Designing a nanobody against a B box-type domain-containing protein

The target was a B box-type domain-containing protein, or possibly one domain of it. Its binding site lay mainly along two helical stretches.

Target sequence: MECEICGEKAVTICPRCYRYICENCFDVAVNYCVDCARFKREEEDDLVRSVKSMRRKVNFIKENLERCFNCPLLKDEIMRSLYLLKNLEAKARLDSMEELENEILSLKEDVQKLGIEYLVKFRMRSA

Starting nanobody: QVQLQESGGGLVQAGGSLRLSCAVSGSLGGIVFMDWYRQAPGKQRELVASLISDGRTIYADSVKGRFTITRDNAKNTVYLQMNSLKPEDTAVYYCHALELKFNANQFEEDYWGQGTQVTVSS

Predicted complex (target, then binder):
């Protein structure tokens, strides 16, 4: 069997893409072929960028909660943020990205606090 | 699920005092507000007092300085101490809880007790 990346003698199959792979095209650190290893690292980098973007969004909501108190879109953004963080947490856990998981947990706590503050302001206007 | 049972209502003379109790049972995680509302005949239900999970309290202007909301965590019971009662405080008083759900279909959920009558005579 020939390696589907370089054409040398294949010694294994990549467990992600199922191509025949030689020893030199196998990344032992992630247990994938070099192409799938690069794809996995790019996905991890995208995940880190997504979490950083979530931090900026949460800070923006916090800073603008007073001015957009009557804005129903702000409630929707708080709710969507928690759903997105749940998905990001699952991916970070699957990839064993402990430091990123801790930041996601911190973000979830901050979003819960924003939800409470939104509801407090709504109640004060209704009283 | 959260269940609320009020008690302590009744008839009291103006200037008197009364303490309402709200026994809270069920799944208590996620509750962010414990409240007392009241509704007089022909009027809309109004917030009387609110106890926020972080310890803050909110009172309607009409009851400030006279009513106090407290919680006994050991008994899972919320109290409304009503002092210097006036005939205008006559109403059905409702215990209310608000749970922050954060699931695919819900942001929050409201739970209501059955209400307890408070009547203040002159």
């Amino acid at each position: 069997m020939e390696c589907e990346i370089c054409g040398e003698k294949a010694v294994t199959i990549c467990p992600r893409c199922y191509r025949y792979i030689c020893e030199n095209c196998f990344d032992v650190a992630v247990n994938y072929c070099v192409d799938c290893a690069r794809f996995k690292r790019e996905e991890e980098d995208d995940l880190v960028r997504s979490v950083k973007s979530m931090r900026r969004k949460v800070n923006f909501i916090k800073e603008n909660l007073e001015r957009c108190f009557n804005c129903p879109l702000l409630k929707d953004e708080i709710m969507r943020s928690l759903y997105l963080l749940k998905n990001l947490e699952a991916k970070a856990r699957l990839d064993s990205m402990e430091e990123l998981e801790n930041e996601i947990l911190s973000l979830k706590e901050d979003v819960q606090k924003l939800g409470i503050e939104y509801l407090v302001k709504f109640r004060m206007r209704s009283a | 699920q959260v269940q609320l049972q009020e008690s302590g209502g009744g008839l009291v003379q103006a200037g008197g005092s009364l303490r309402l109790s709200c026994a809270v049972s069920g799944s208590l995680g996620g509750i962010v507000f414990m409240d007392w509302y009241r509704q007089a005949p022909g009027k809309q239900r109004e917030l009387v007092a609110s106890l926020i999970s972080d310890g803050r309290t909110i009172y309607a202007d009409s009851v400030k300085g006279r009513f106090t909301i407290t919680r006994d965590n050991a008994k899972n019971t919320v109290y409304l101490q009503m002092n210097s009662l006036k005939p205008e405080d006559t109403a059905v008083y409702y215990c209310h809880a608000l749970e922050l759900k954060f699931n695919a279909n819900q942001f929050e959920e409201d739970y209501w007790g059955q209400g307890t009558q408070v009547t203040v005579s002159s």

Target residues Lys75, Ile78, Met79 and Leu82 lined one stretch, and Gln112, Ile116, Leu119, Val120 and Arg123 the other. Numbering is sequential along each chain, not by an antibody scheme. Every structure was predicted, and every outcome came from comparing computed interfaces rather than from measurement. Each trial changed the best nanobody so far, called the template.

Trial 1. Phe33Val + Leu100Arg + Phe102Pro altered CDR1 and CDR3. Phe33 had covered target Leu119, Val120 and Arg123, Leu100 had skimmed the same helix, and Phe102 had met target Ile78, Leu82 and Gln112. Predicted affinity fell. Arg100 hydrogen-bonded to target Gln112, but Val33 and Pro102 made only faint contacts, so lost aromatic packing may have outweighed the new bond.

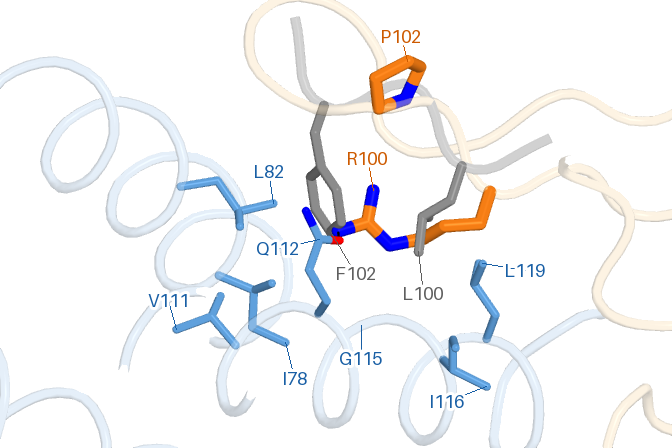
Phe102Pro and Leu100Arg near target Leu82, Gln112 and Leu119, with old side chains gray, new ones orange and target residues blue. Only one of the repeated predictions is pictured each time, with dashes for its possible hydrogen bonds; some don't hold up in repeat predictions, and the text doesn't count them.

Trial 2. Ser53His enlarged a CDR2 residue that had grazed target Ile116. Predicted affinity was about the same, and the template stayed. His53 rested against Ile116, while binder Glu108 lost its salt bridge to target Lys75; gains and losses may have balanced.

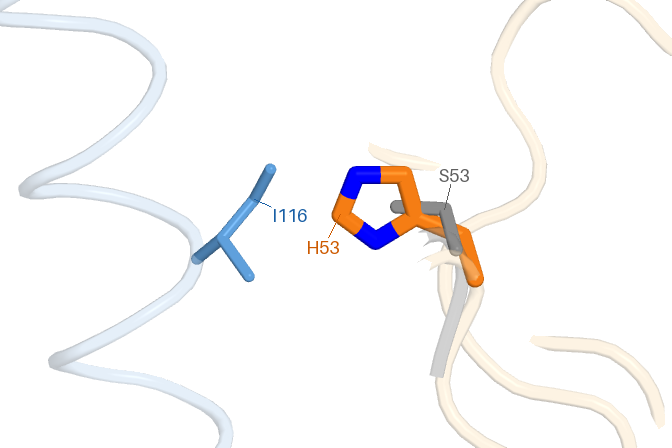
Ser53His beside target Ile116.

Trial 3. Val32Leu + Phe102Leu + Phe107Tyr changed residues lying, respectively, on target Ile116, around Leu82, and across Lys75, Met79 and Leu119. Predicted binding held level, so none was kept. Tyr107 hydrogen-bonded to the backbone of target Gly115 and Leu32 reached Leu119, perhaps offset by binder Arg56 losing its salt bridge to target Glu117.

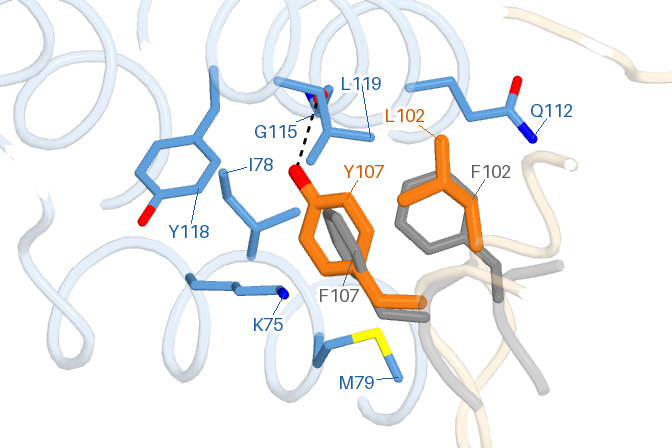
Phe107Tyr and Phe102Leu near target Met79, Gln112 and Gly115.

Trial 4. Ala104Ile added bulk where CDR3 had brushed target Met79. Predicted affinity hardly moved, and the template stood. Ile104 leaned on target Tyr83, a nonpolar contact that apparently added little.

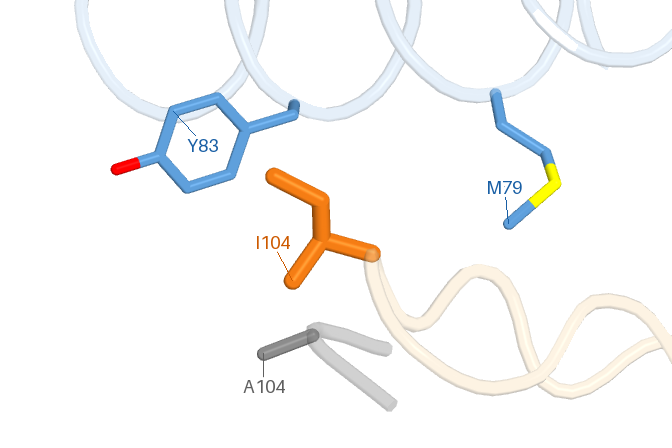
Ala104Ile with target Met79 and Tyr83.

Trial 5. His96Asp placed an acid where histidine had lightly touched target Arg123. The change was predicted to be neutral and was dropped. Asp96 remained at the fringe of Arg123, forming no salt bridge despite their opposite charges.

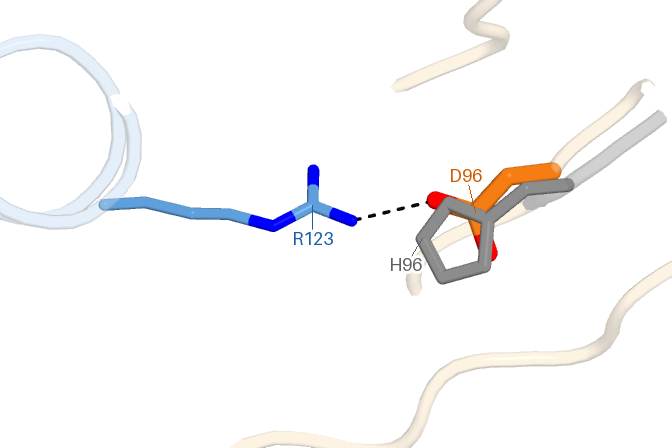
His96Asp beside target Arg123.

Trial 6. Glu108Leu removed a CDR3 carboxylate paired with target Lys75. The variant was predicted to bind far more weakly. It could not be placed reliably on the target, leaving no contacts to explain why. The salt bridge alone seemed an insufficient reason, since trial 2 had lost it without net cost.

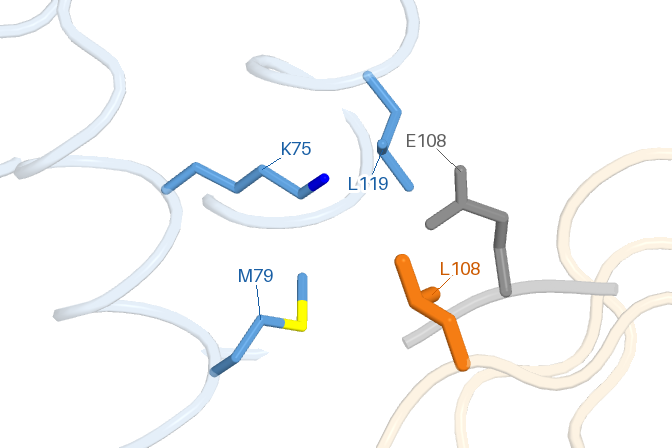
Glu108Leu with target Lys75, Met79 and Leu119.

Trial 7. Leu98Trp enlarged a CDR3 residue in marginal contact with target Leu119 and Arg123. Predicted affinity fell sharply, and no dependable binding arrangement emerged. The rigid indole may have needed more room than this position offered.

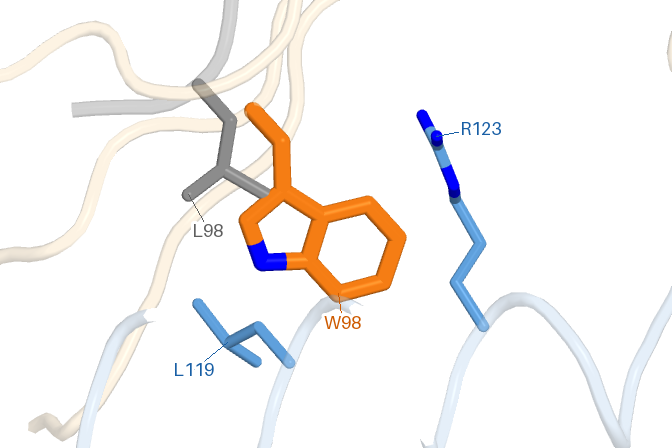
Leu98Trp near target Leu119 and Arg123.

Trial 8. Asp35Gly + Ile58Trp + Gln106Val replaced residues that had, in order, formed a salt bridge with target Arg123, lain against Met124 and grazed Met79. Predicted affinity was essentially unchanged, and the template remained. The bridge disappeared, while Trp58 met target Arg125 and Ser126 and hydrogen-bonded to the Arg125 backbone, possibly compensating.

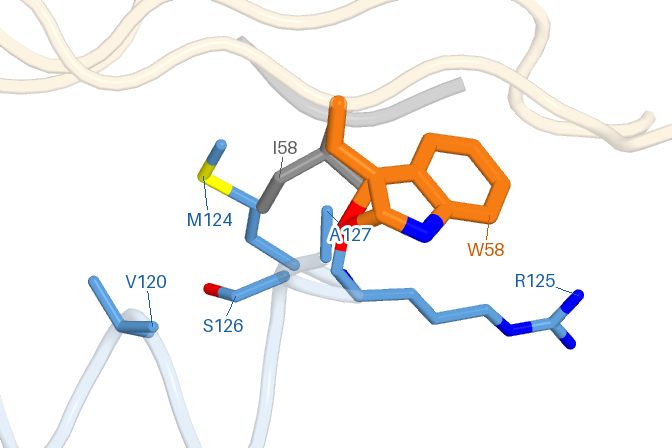
Ile58Trp near target Met124, Arg125 and Ser126.

Trial 9. Ser53His + Leu100Phe + Gln106Asp changed three loosely engaged residues: Ser53 by target Ile116, Leu100 over target Gln112, Gly115, Ile116 and Leu119, and Gln106 by target Met79. This design was predicted to bind more tightly and became the template. Phe100 settled onto the patch that leucine had skimmed, His53 pressed on Ile116, and Asp106 stayed peripheral. Glycine leaves a hollow on a helix that a flat ring can cover. Since Ser53His alone had been neutral, Phe100 was a plausible contributor, though no variant isolated it.

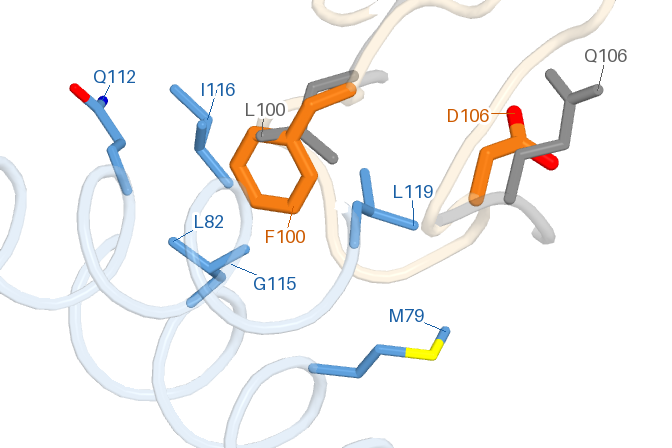
Leu100Phe and Gln106Asp near target Met79, Gln112, Gly115 and Ile116.

Trial 10. Leu98Trp + Ala104His + Asn105Phe enlarged three CDR3 residues. In the new template, Leu98 lay against target Leu119, Ala104 against target Tyr83, and Asn105 just reached target Met79. The changes were predicted to impair binding severely, with no reliable placement of the nanobody. Leu98Trp might have sufficed, given trial 7, so its companions could not be judged.

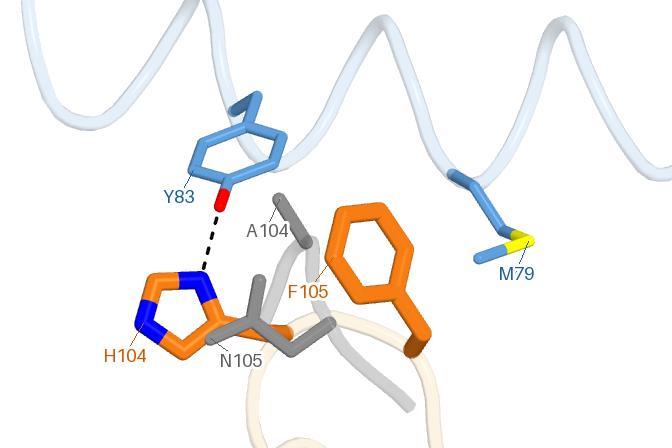
Ala104His and Asn105Phe with target Met79 and Tyr83.

Trial 11. Glu108Lys reversed the charge of a residue that now only brushed target Leu119. Predicted affinity rose, and the change entered the template. Lys108 lay against Leu119, which binder Val32, Leu98 and Phe100 no longer held closely, and binder Phe102 engaged target Met79, Leu82 and Tyr83. Lysine offers a long nonpolar stem with a water-friendly tip. That combination may have suited this position where leucine had not, although leucine was tried on a different template.

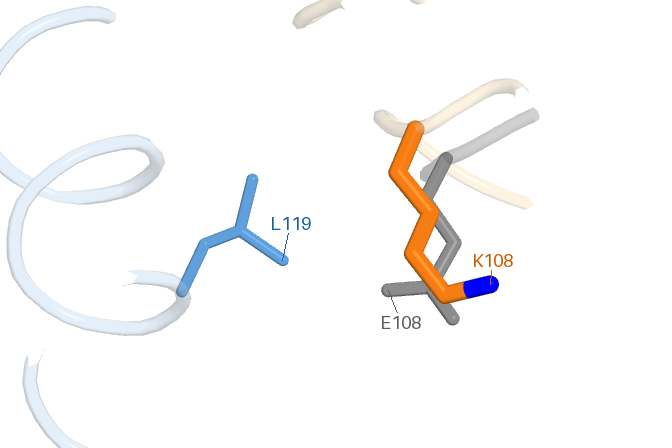
Glu108Lys beside target Leu119.

Trial 12. Phe33Ser + Ile58Tyr + Phe100Ser removed two rings and added one. Together the phenylalanines had covered the target helix from Gln112 to Arg123, and Ile58 had met target Arg123, Met124 and Ala127. Predicted affinity was much lower. The nanobody shifted, both serines made scant contact, and Tyr58 held only Met124. Small polar groups probably could not replace the rings on this largely hydrophobic face.

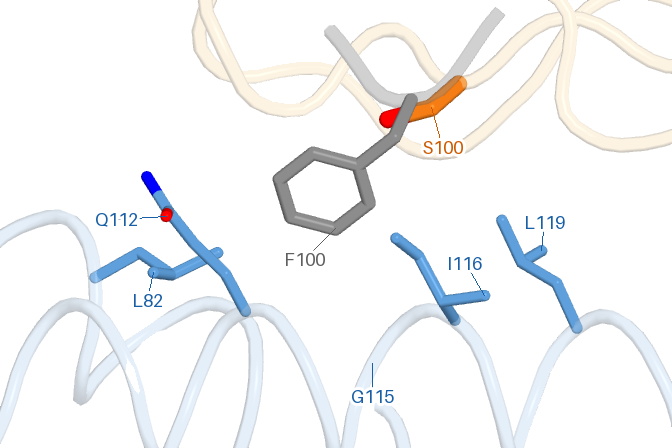
Phe100Ser near target Gln112, Gly115, Ile116 and Leu119.

Trial 13. Leu98Tyr + Phe102Pro + Phe107Leu reworked CDR3. Leu98 had grazed target Leu119, Phe102 had covered target Met79, Leu82 and Tyr83, and Phe107 had spanned both helical stretches. Predicted affinity fell steeply. Leu107 lacked the ring's contacts with target Leu82, Gly115 and Leu119, Pro102 retained only Leu82, and Tyr98 hardly reached target Arg123. Thinner packing was a likely cause, but no single change could be blamed.

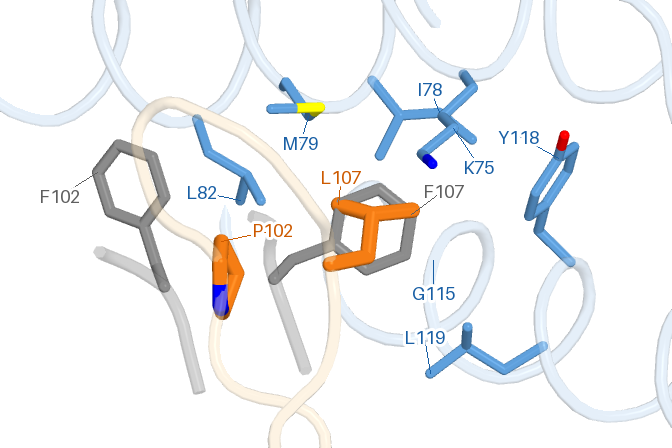
Phe107Leu and Phe102Pro near target Met79, Leu82, Tyr118 and Leu119.

Trial 14. His53Ile exchanged the ring resting on target Ile116 for a branched hydrocarbon. Predicted binding was similar, and histidine stayed. Ile53 made only a glancing contact with Ile116, suggesting that close packing here mattered little.

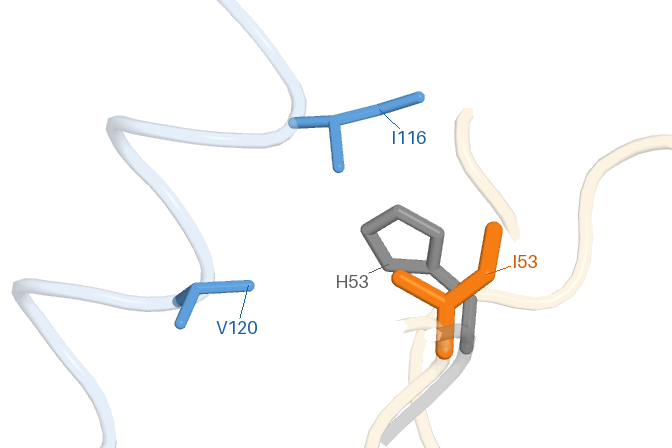
His53Ile with target Ile116 and Val120.

Trial 15. Ser50Asn + Phe102Trp + Asn105Gln enlarged a serine hydrogen-bonded to target Arg123, the ring on target Met79, Leu82 and Tyr83, and an asparagine bordering that patch. The design was predicted to bind much more weakly. Its position on the target was uncertain, so crowding was only a possible explanation.

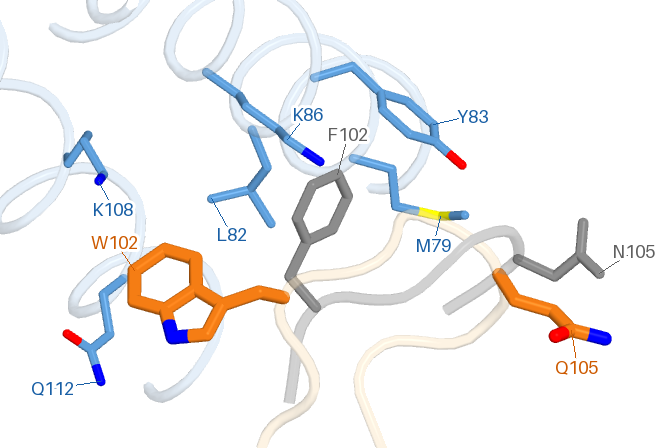
Phe102Trp and Asn105Gln near target Met79, Leu82 and Tyr83.

Trial 16. Val32Ile + Ile52Met + Phe100Leu swapped nonpolar residues that had lain, respectively, on target Ile116, on Val120, and around Gly115. A large fall in predicted affinity followed, with no trustworthy complex to inspect. Shape may have mattered beyond hydrophobicity, although the return to Leu100 could not be separated from the other changes.

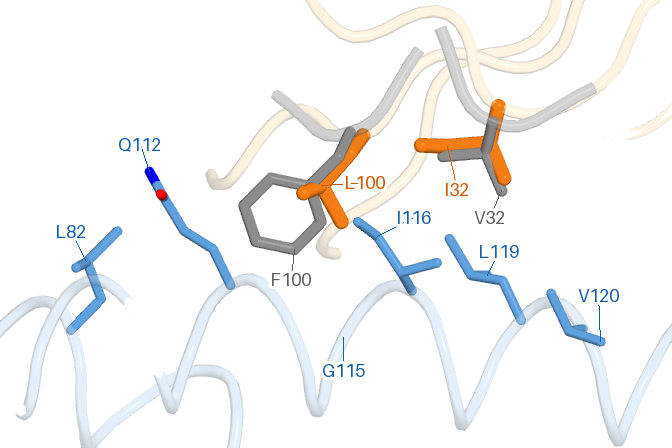
Phe100Leu and Val32Ile near target Gly115, Ile116 and Val120.

Trial 17. Phe102Gly deleted the side chain covering target Met79, Leu82 and Tyr83. Predicted affinity stayed about level, and the template was retained. Gly102 made little contact, and the binder lost a hydrogen bond to Tyr83 and a salt bridge to target Lys75. However, binder Val32 and Phe100 regained target Leu119, which may have compensated.

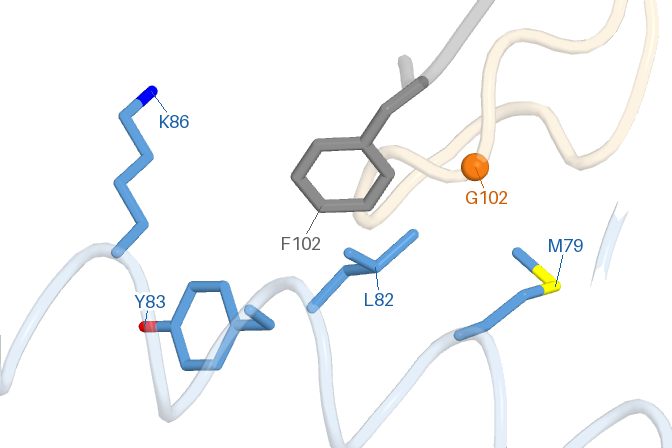
Phe102Gly with target Met79, Leu82 and Tyr83.

Trial 18. Ile52Trp + Asn103Leu + Phe107Tyr changed a residue on target Val120, another grazing target Met79 and Tyr83, and the ring spanning both helical stretches. The set was predicted to impair binding greatly, and no reliable contacts remained to interpret. Tyr107 had been tolerated in trial 3, so the bulky Trp52, Leu103 or the altered context may have been responsible.

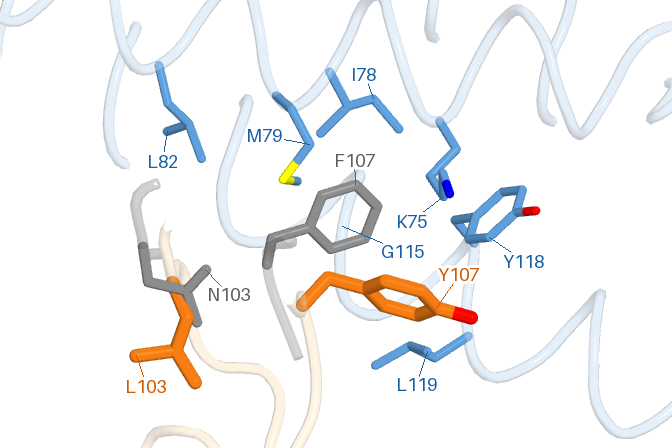
Phe107Tyr and Asn103Leu near target Met79, Gly115 and Tyr118.

The best design overall was the template from trial 11, carrying Ser53His + Leu100Phe + Gln106Asp + Glu108Lys. It was predicted to bind far more tightly than the starting nanobody, with moderate confidence in its modelled interface.

Final nanobody: QVQLQESGGGLVQAGGSLRLSCAVSGSLGGIVFMDWYRQAPGKQRELVASLIHDGRTIYADSVKGRFTITRDNAKNTVYLQMNSLKPEDTAVYYCHALEFKFNANDFKEDYWGQGTQVTVSS

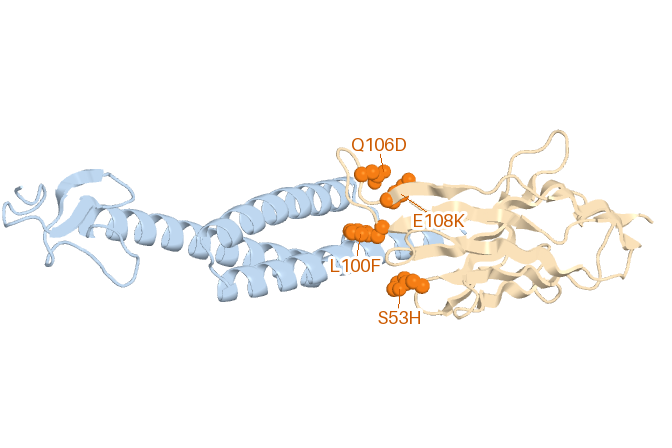
The final complex, with the target pale blue, the binder pale orange and side chains differing from the start as orange spheres.

The predictions favored aromatic coverage of the helical face: binder Phe33 on target Leu119, Val120 and Arg123, binder Phe100 over target Gln112, Gly115 and Ile116, and binder Phe107 across both stretches. Every design that lost one of these rings had lower predicted affinity, though each carried other changes too. At binder position 108, lysine against target Leu119 was the only predicted gain traced to a single change.

Binder Val32, Ile52 and Ile58 supplied surrounding nonpolar contacts. Binder Asp35 and Ser50 met target Arg123, and binder Asp106 paired with target Lys75, although either salt bridge could be lost without net predicted cost. Binder positions 53, 96 and 104 each tolerated a substitution, and Phe102 was dispensable despite its contacts. The predictions argued against tryptophan at binder position 98 and leucine at 108 and, less certainly, against other large rings at 98, proline or tryptophan at 102, and replacing Ile52.